Tuning a minibinder against a bacterial reverse transcriptase-like protein

The target, a bacterial reverse transcriptase-like protein or one domain of it: MTQLLIHTDGASRGNPGQAAYSFLVRKAGSIIKEDAGKLGIMTNNQAEYTALVHALEFALNTHPDADVIIHSDSELMVKQVQGEYKVKSEELKPLCFEARELISKMKGSVRLVHVRREQNKDADQLCNDALDDLR

The starting minibinder, 79 residues long: SREYYQQLYEQLEEAYYEVKNGADEKFLYSVLDGSENPGGNERYHRLSLEINGTDDKEIILRHIKELMDIAKRLRDAAQ

The target site combines helical residues, including N44, N45, E75, L76 and E90 to L92, with loop residues such as N15, P16, T43, Y85, K86, K88 and S89. The binder meets it with its second and third helices and the loops that follow them. All structures and binding effects here come from computation, not experiment. Each round changes the binder, starting from the best design so far and being compared with it.

Q: What does L49→I do in the third helix?

A: Expected affinity holds steady. Leucine rests against target E75, L76 and Y85, whereas isoleucine, branched nearer the backbone, only grazes the last two. The binder shifts and binder D33 gains hydrogen bonds to target T43 and N45, perhaps offsetting the losses. The starting design stays.

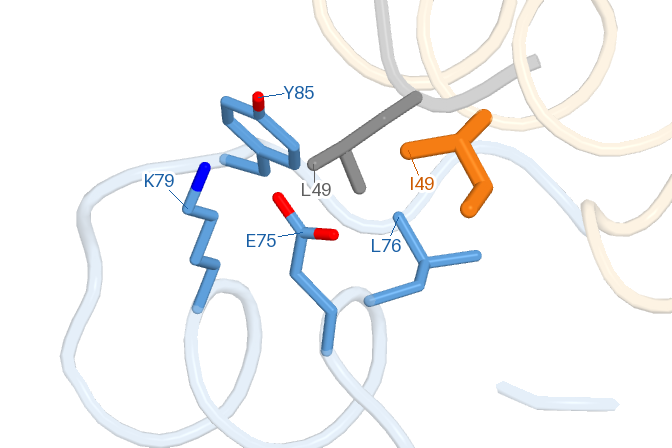
L49→I near target E75, L76, K79 and Y85, with the old side chain gray, the new one orange and target residues blue. The close-ups each come from a single predicted structure, whose polar contacts are dashed; some don't hold up in repeat predictions, and the text doesn't count them.

Q: How does D55→N fare in the loop after that helix?

A: It makes little expected difference to affinity and is dropped. Aspartate forms salt bridges with target K86 and K88, which neutral asparagine hardly reaches. That charge pairing seems dispensable here.

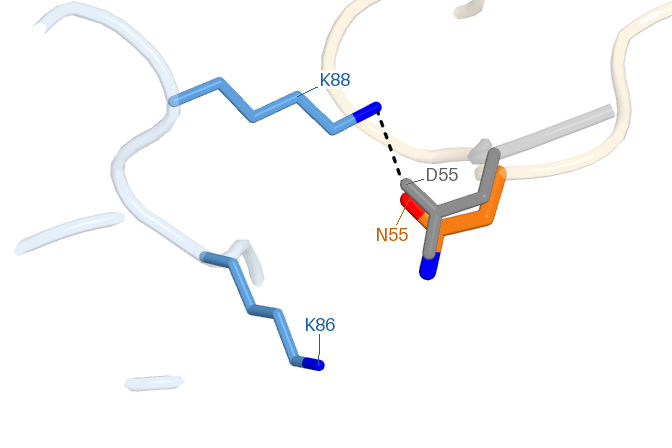
D55→N beside target K86 and K88.

Q: What comes of N52→H in the third helix?

A: This change is expected to enhance affinity greatly, and it is kept. Both side chains lie against target L76, but histidine's ring may cover the leucine better. The binder also resettles, with its D33 and S35 forming new hydrogen bonds to target N45 while other contacts lapse, so the benefit may extend beyond position 52.

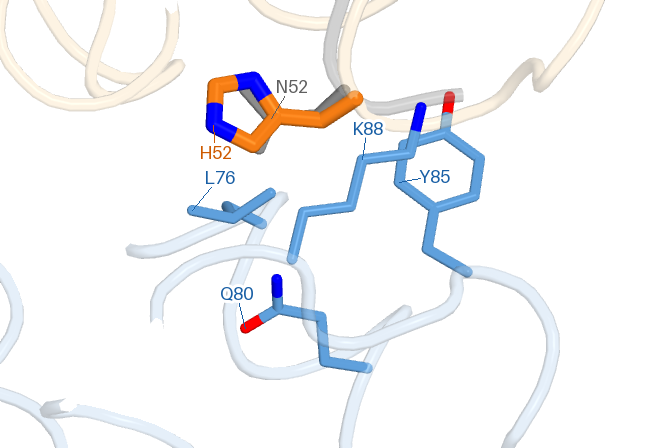
N52→H among target L76, Q80, Y85 and K88.

Q: What about G34→R in the second helix?

A: Affinity is expected to rise, and the change is carried forward. Since the binder resettled, glycine has had no lasting target contact. Arginine lays its long side chain against target P16 and forms a salt bridge with target E91, which probably outweighs the hydrogen bonds lost nearby.

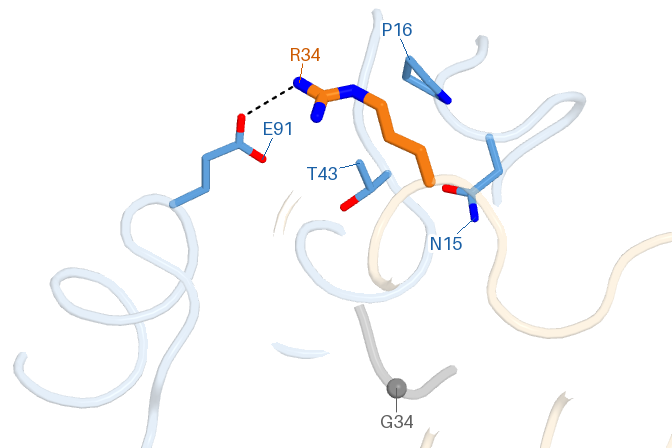
G34→R near target N15, P16, T43 and E91, with the old binder laid onto the new pose.

Q: What happens with D33→K/R34→K in the same helix?

A: The pair is expected to reduce affinity sharply and is discarded. Binder D33 hydrogen-bonds to target N45 and S89, and R34 engages P16 and E91, but the variant cannot be placed reliably. Lysine might seem a good partner for E91, yet it cannot accept hydrogen bonds as aspartate does. Either change could be responsible.

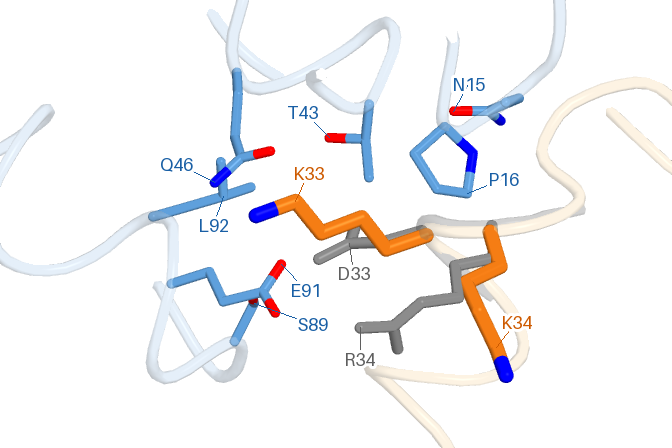
D33→K/R34→K near target N15, P16, T43 and E91, with the variant laid onto the earlier pose.

Q: How does H52→F compare?

A: It is expected to reduce affinity, so histidine stays. By now histidine touches both target L76 and Y85, while phenylalanine keeps only L76. A smaller, partly polar ring apparently fits this spot better than a purely hydrophobic one.

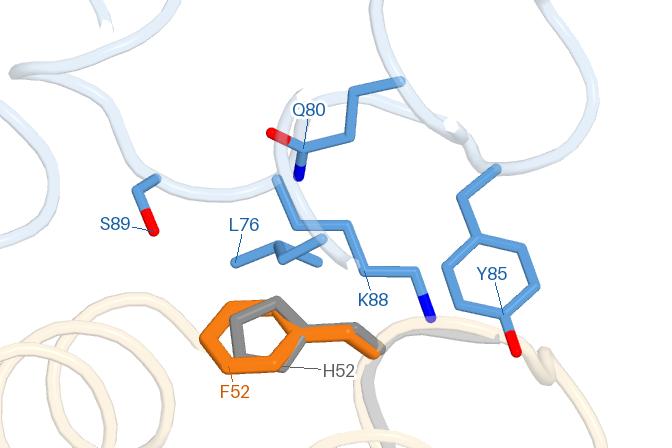
H52→F among target L76, Q80, Y85, K88 and S89.

Q: What follows from E36→D/E58→K?

A: No real change in affinity is expected, and neither is kept. In the loop after the second helix, either acid at 36 only brushes target N15, N44 and N45. Position 58, in the fourth helix, has no stable target contact with either charge.

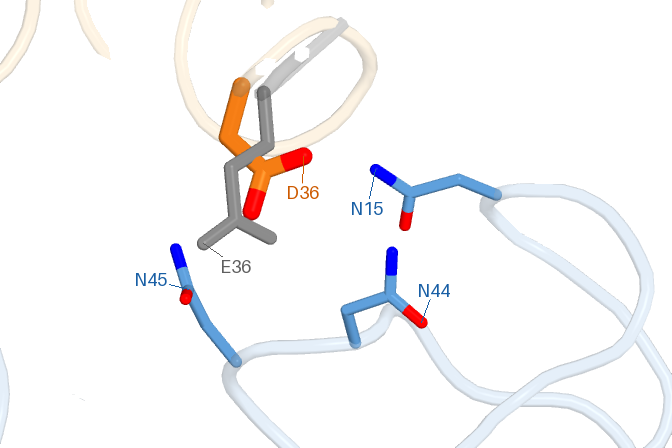
E36→D near target N15, N44 and N45.

Q: And V19→I/E36→D?

A: Expected affinity stays level, and the pair is set aside. Neither valine nor isoleucine at 19, in the first helix, engages the target, and aspartate at 36 again skims the surface.

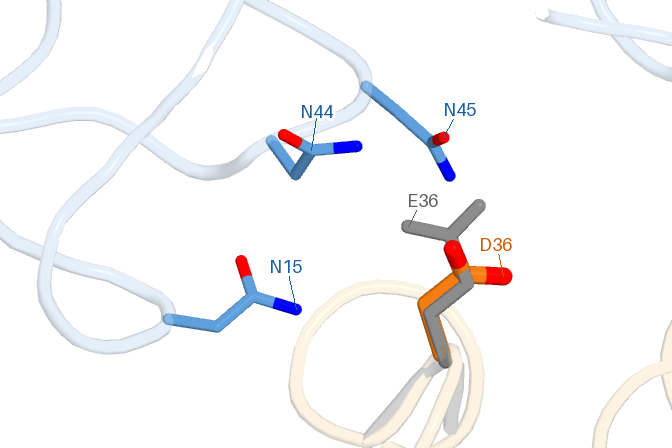
E36→D alongside target N15, N44 and N45.

Q: What does E36→Q do?

A: It is expected to leave affinity about the same, so glutamate remains. Glutamine turns a glancing contact into a hydrogen bond with target N45. An exposed hydrogen bond may add little because it replaces one with water.

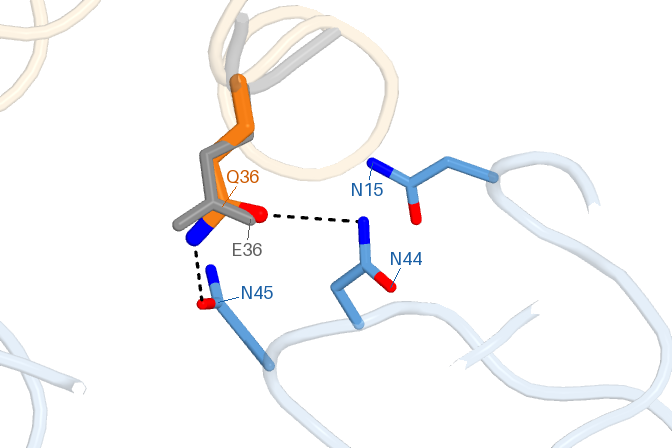
E36→Q near target N15, N44 and N45.

Q: How does Y29→R fare in the second helix?

A: A large loss of affinity is expected, and tyrosine stays. Its ring lies against target K88 and S89, and it hydrogen-bonds to K88. With arginine, no dependable binding arrangement emerges, plausibly because the ring is gone and a positive charge now approaches the lysine.

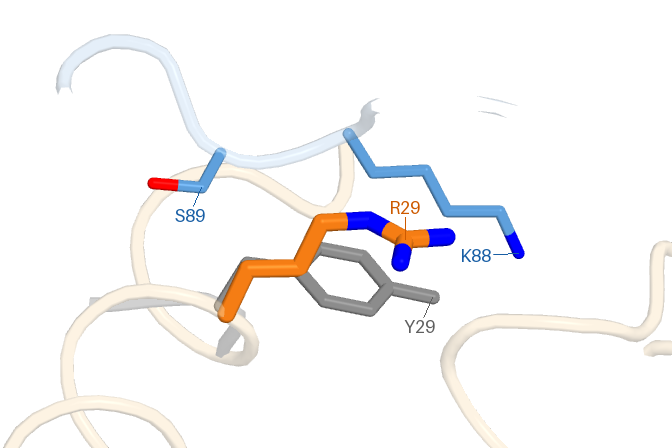
Y29→R beside target K88 and S89, with the variant laid onto the earlier pose.

Q: What is the effect of D33→S?

A: It is expected to reduce affinity greatly and is dropped. The variant has no trustworthy placement on the target. Serine is short and neutral, and probably cannot replace aspartate's hydrogen bonds to target N45 and S89, even though it removes a negative charge near target E91.

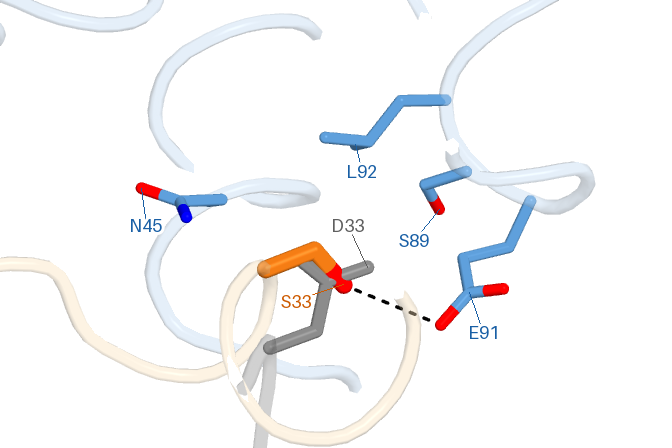
D33→S near target N45, S89, E91 and L92.

Q: What comes of R46→D/L49→M in the third helix?

A: Expected affinity falls, and neither change is kept. Methionine preserves leucine's packing on target E75, L76 and Y85, but aspartate gives up arginine's salt bridge with E75. That lost pairing is the likelier cause, though this round cannot separate the two.

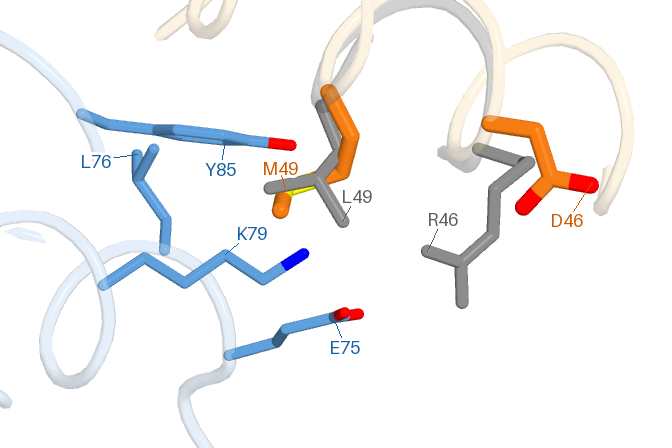
R46→D/L49→M near target E75, L76, K79 and Y85.

Q: What about L49→R?

A: The change is expected to reduce affinity severely, so leucine remains. No convincing complex is predicted. Although target E75 offers an opposite charge, leucine also covers L76 and Y85, a largely nonpolar patch that probably accommodates a bulky charged group poorly.

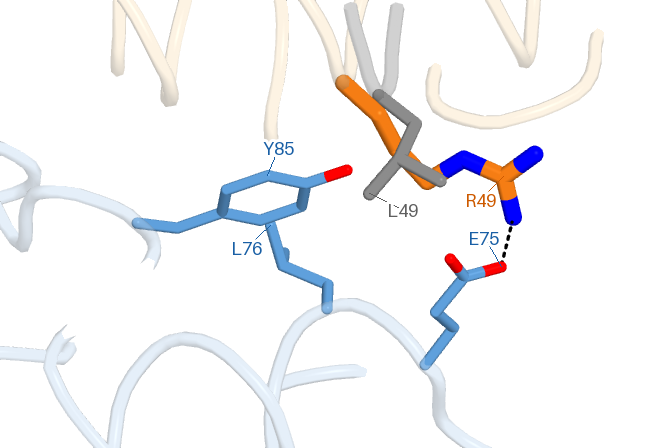
L49→R against target E75, L76 and Y85.

Q: How does K26→F play out in the second helix?

A: Affinity is expected to be essentially unchanged, and lysine stays. Both side chains lean on target E90, which suggests that this contact depends little on charge.

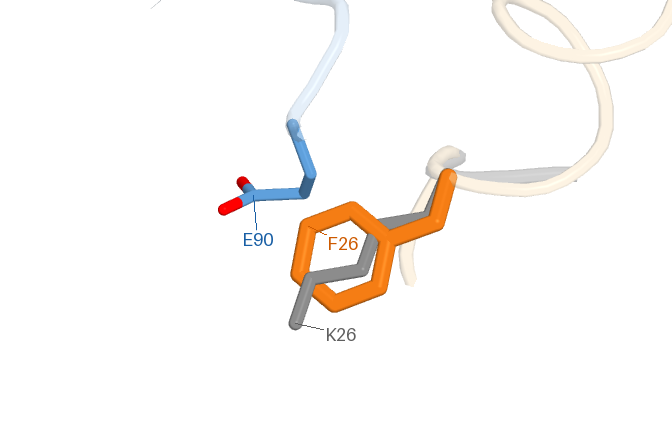
K26→F beside target E90.

Q: What happens with D33→E/S48→V?

A: Together they are expected to enhance affinity, and both are carried forward. The longer glutamate keeps the backbone hydrogen bond to target N15, hydrogen-bonds to T43 and N45, and packs against T43, N45 and L92. It also avoids aspartate's close approach to the like charge of target E91. Position 48, in the third helix, makes no steady target contact before or after. Glutamate is the more obvious explanation, but neither change is tested alone.

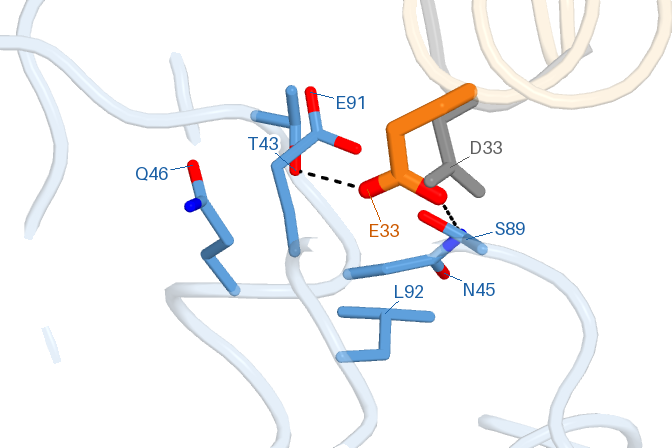
D33→E among target T43, N45, Q46, S89, E91 and L92.

Q: What follows from Y29→S/D55→S?

A: Expected affinity drops steeply, and the pair is discarded. The variant cannot be positioned with confidence. It removes both the tyrosine ring on target K88 and the salt bridges to K86 and K88. The earlier tolerance of D55→N points toward the tyrosine, without isolating it.

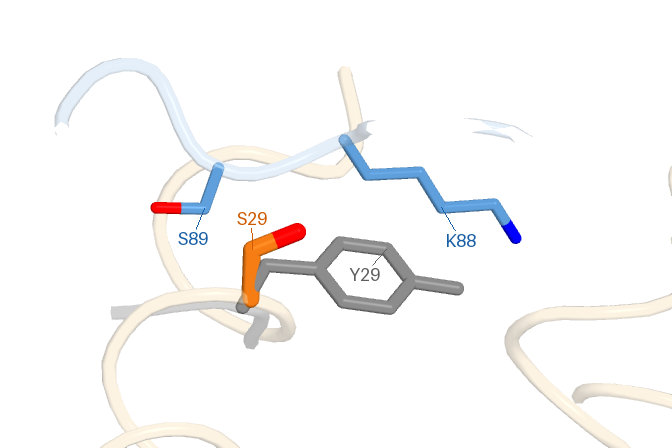
Y29→S beside target K88 and S89.

Q: What does E33→N do?

A: It is expected to reduce affinity by a wide margin, so glutamate stays. Asparagine retains the hydrogen bonds to target N15, T43 and N45 but no longer packs on N45 or L92, and binder R34 loses its salt bridge with target E91. Since the equally short aspartate fares well in earlier designs, charge probably matters alongside reach.

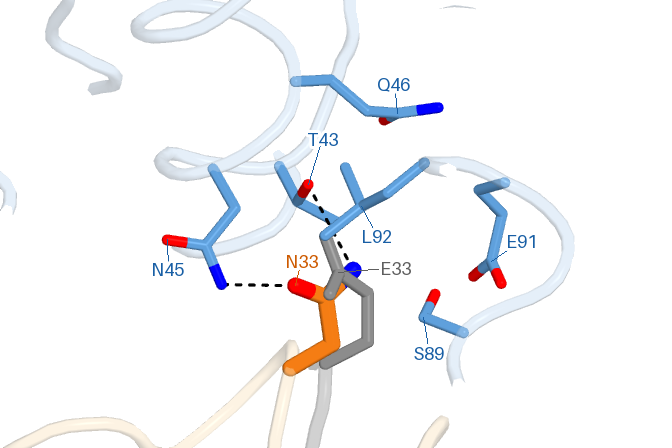
E33→N among target T43, N45, Q46, S89, E91 and L92.

Q: How does D55→P fare?

A: A large reduction in affinity is expected, and the change is dropped. The salt bridges to target K86 and K88 vanish, as does the backbone hydrogen bond from binder I51 to K88. Because asparagine is tolerated here, proline's rigid backbone, possibly distorting the loop, is a likelier cause than lost charge.

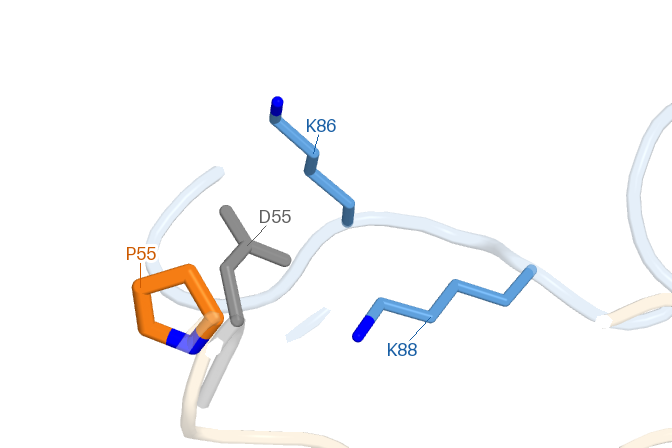
D55→P beside target K86 and K88.

Q: What is the effect of Y29→W?

A: It is expected to reduce affinity, and tyrosine is retained. Tryptophan still rests on target K88 but loses tyrosine's hydrogen bond to it, and the backbone bond from binder I51 to K88 also goes. The larger ring seems to preserve packing while disturbing the polar contacts around it.

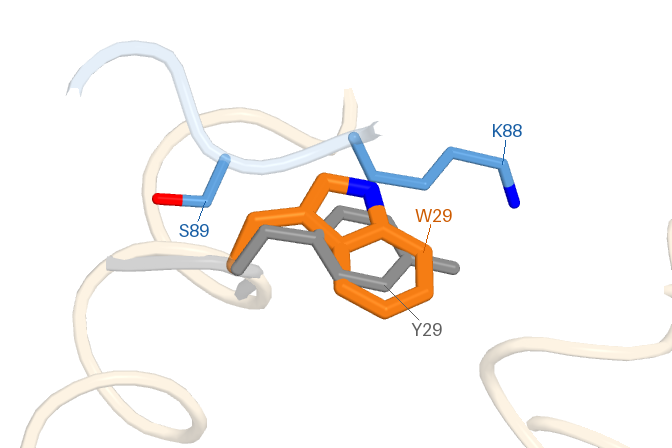
Y29→W beside target K88 and S89.

The best design overall carries D33→E/G34→R/S48→V/N52→H. Its interface is predicted with confidence, and its expected affinity is far above that of the start.

Its sequence is: SREYYQQLYEQLEEAYYEVKNGADEKFLYSVLERSENPGGNERYHRLVLEIHGTDDKEIILRHIKELMDIAKRLRDAAQ

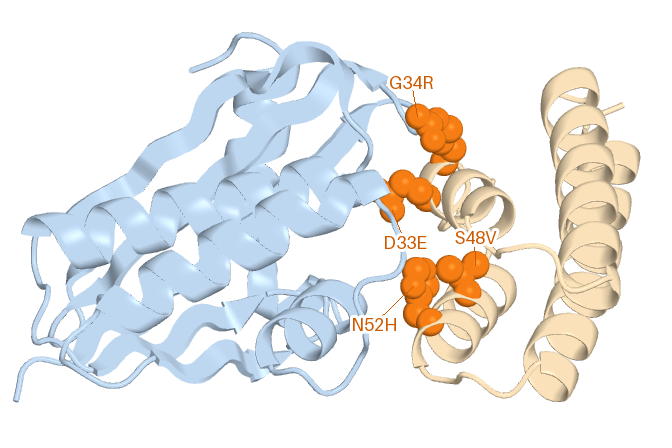
The final complex, with the target pale blue, the binder pale orange and side chains that differ from the start as orange spheres.

For this target, the predictions favor a binder that engages three neighboring patches. Around target N15, P16, T43, N45, E91 and L92, they favor an acid at binder 33, with glutamate in the best design, beside an arginine at 34 that covers P16 and pairs with E91. Around target E75, L76 and Y85, they favor a nonpolar residue such as leucine at binder 49, histidine at 52 and probably a positive charge at 46. At target K88, they favor tyrosine at binder 29, supported by backbone hydrogen bonds from binder I51 and T54.

Binder positions 26 and 36 tolerate the alternatives tried, and the charge at 55 appears optional. The predictions argue against short neutral side chains at 33, arginine at 29 or 49, tryptophan at 29, phenylalanine at 52 and proline at 55.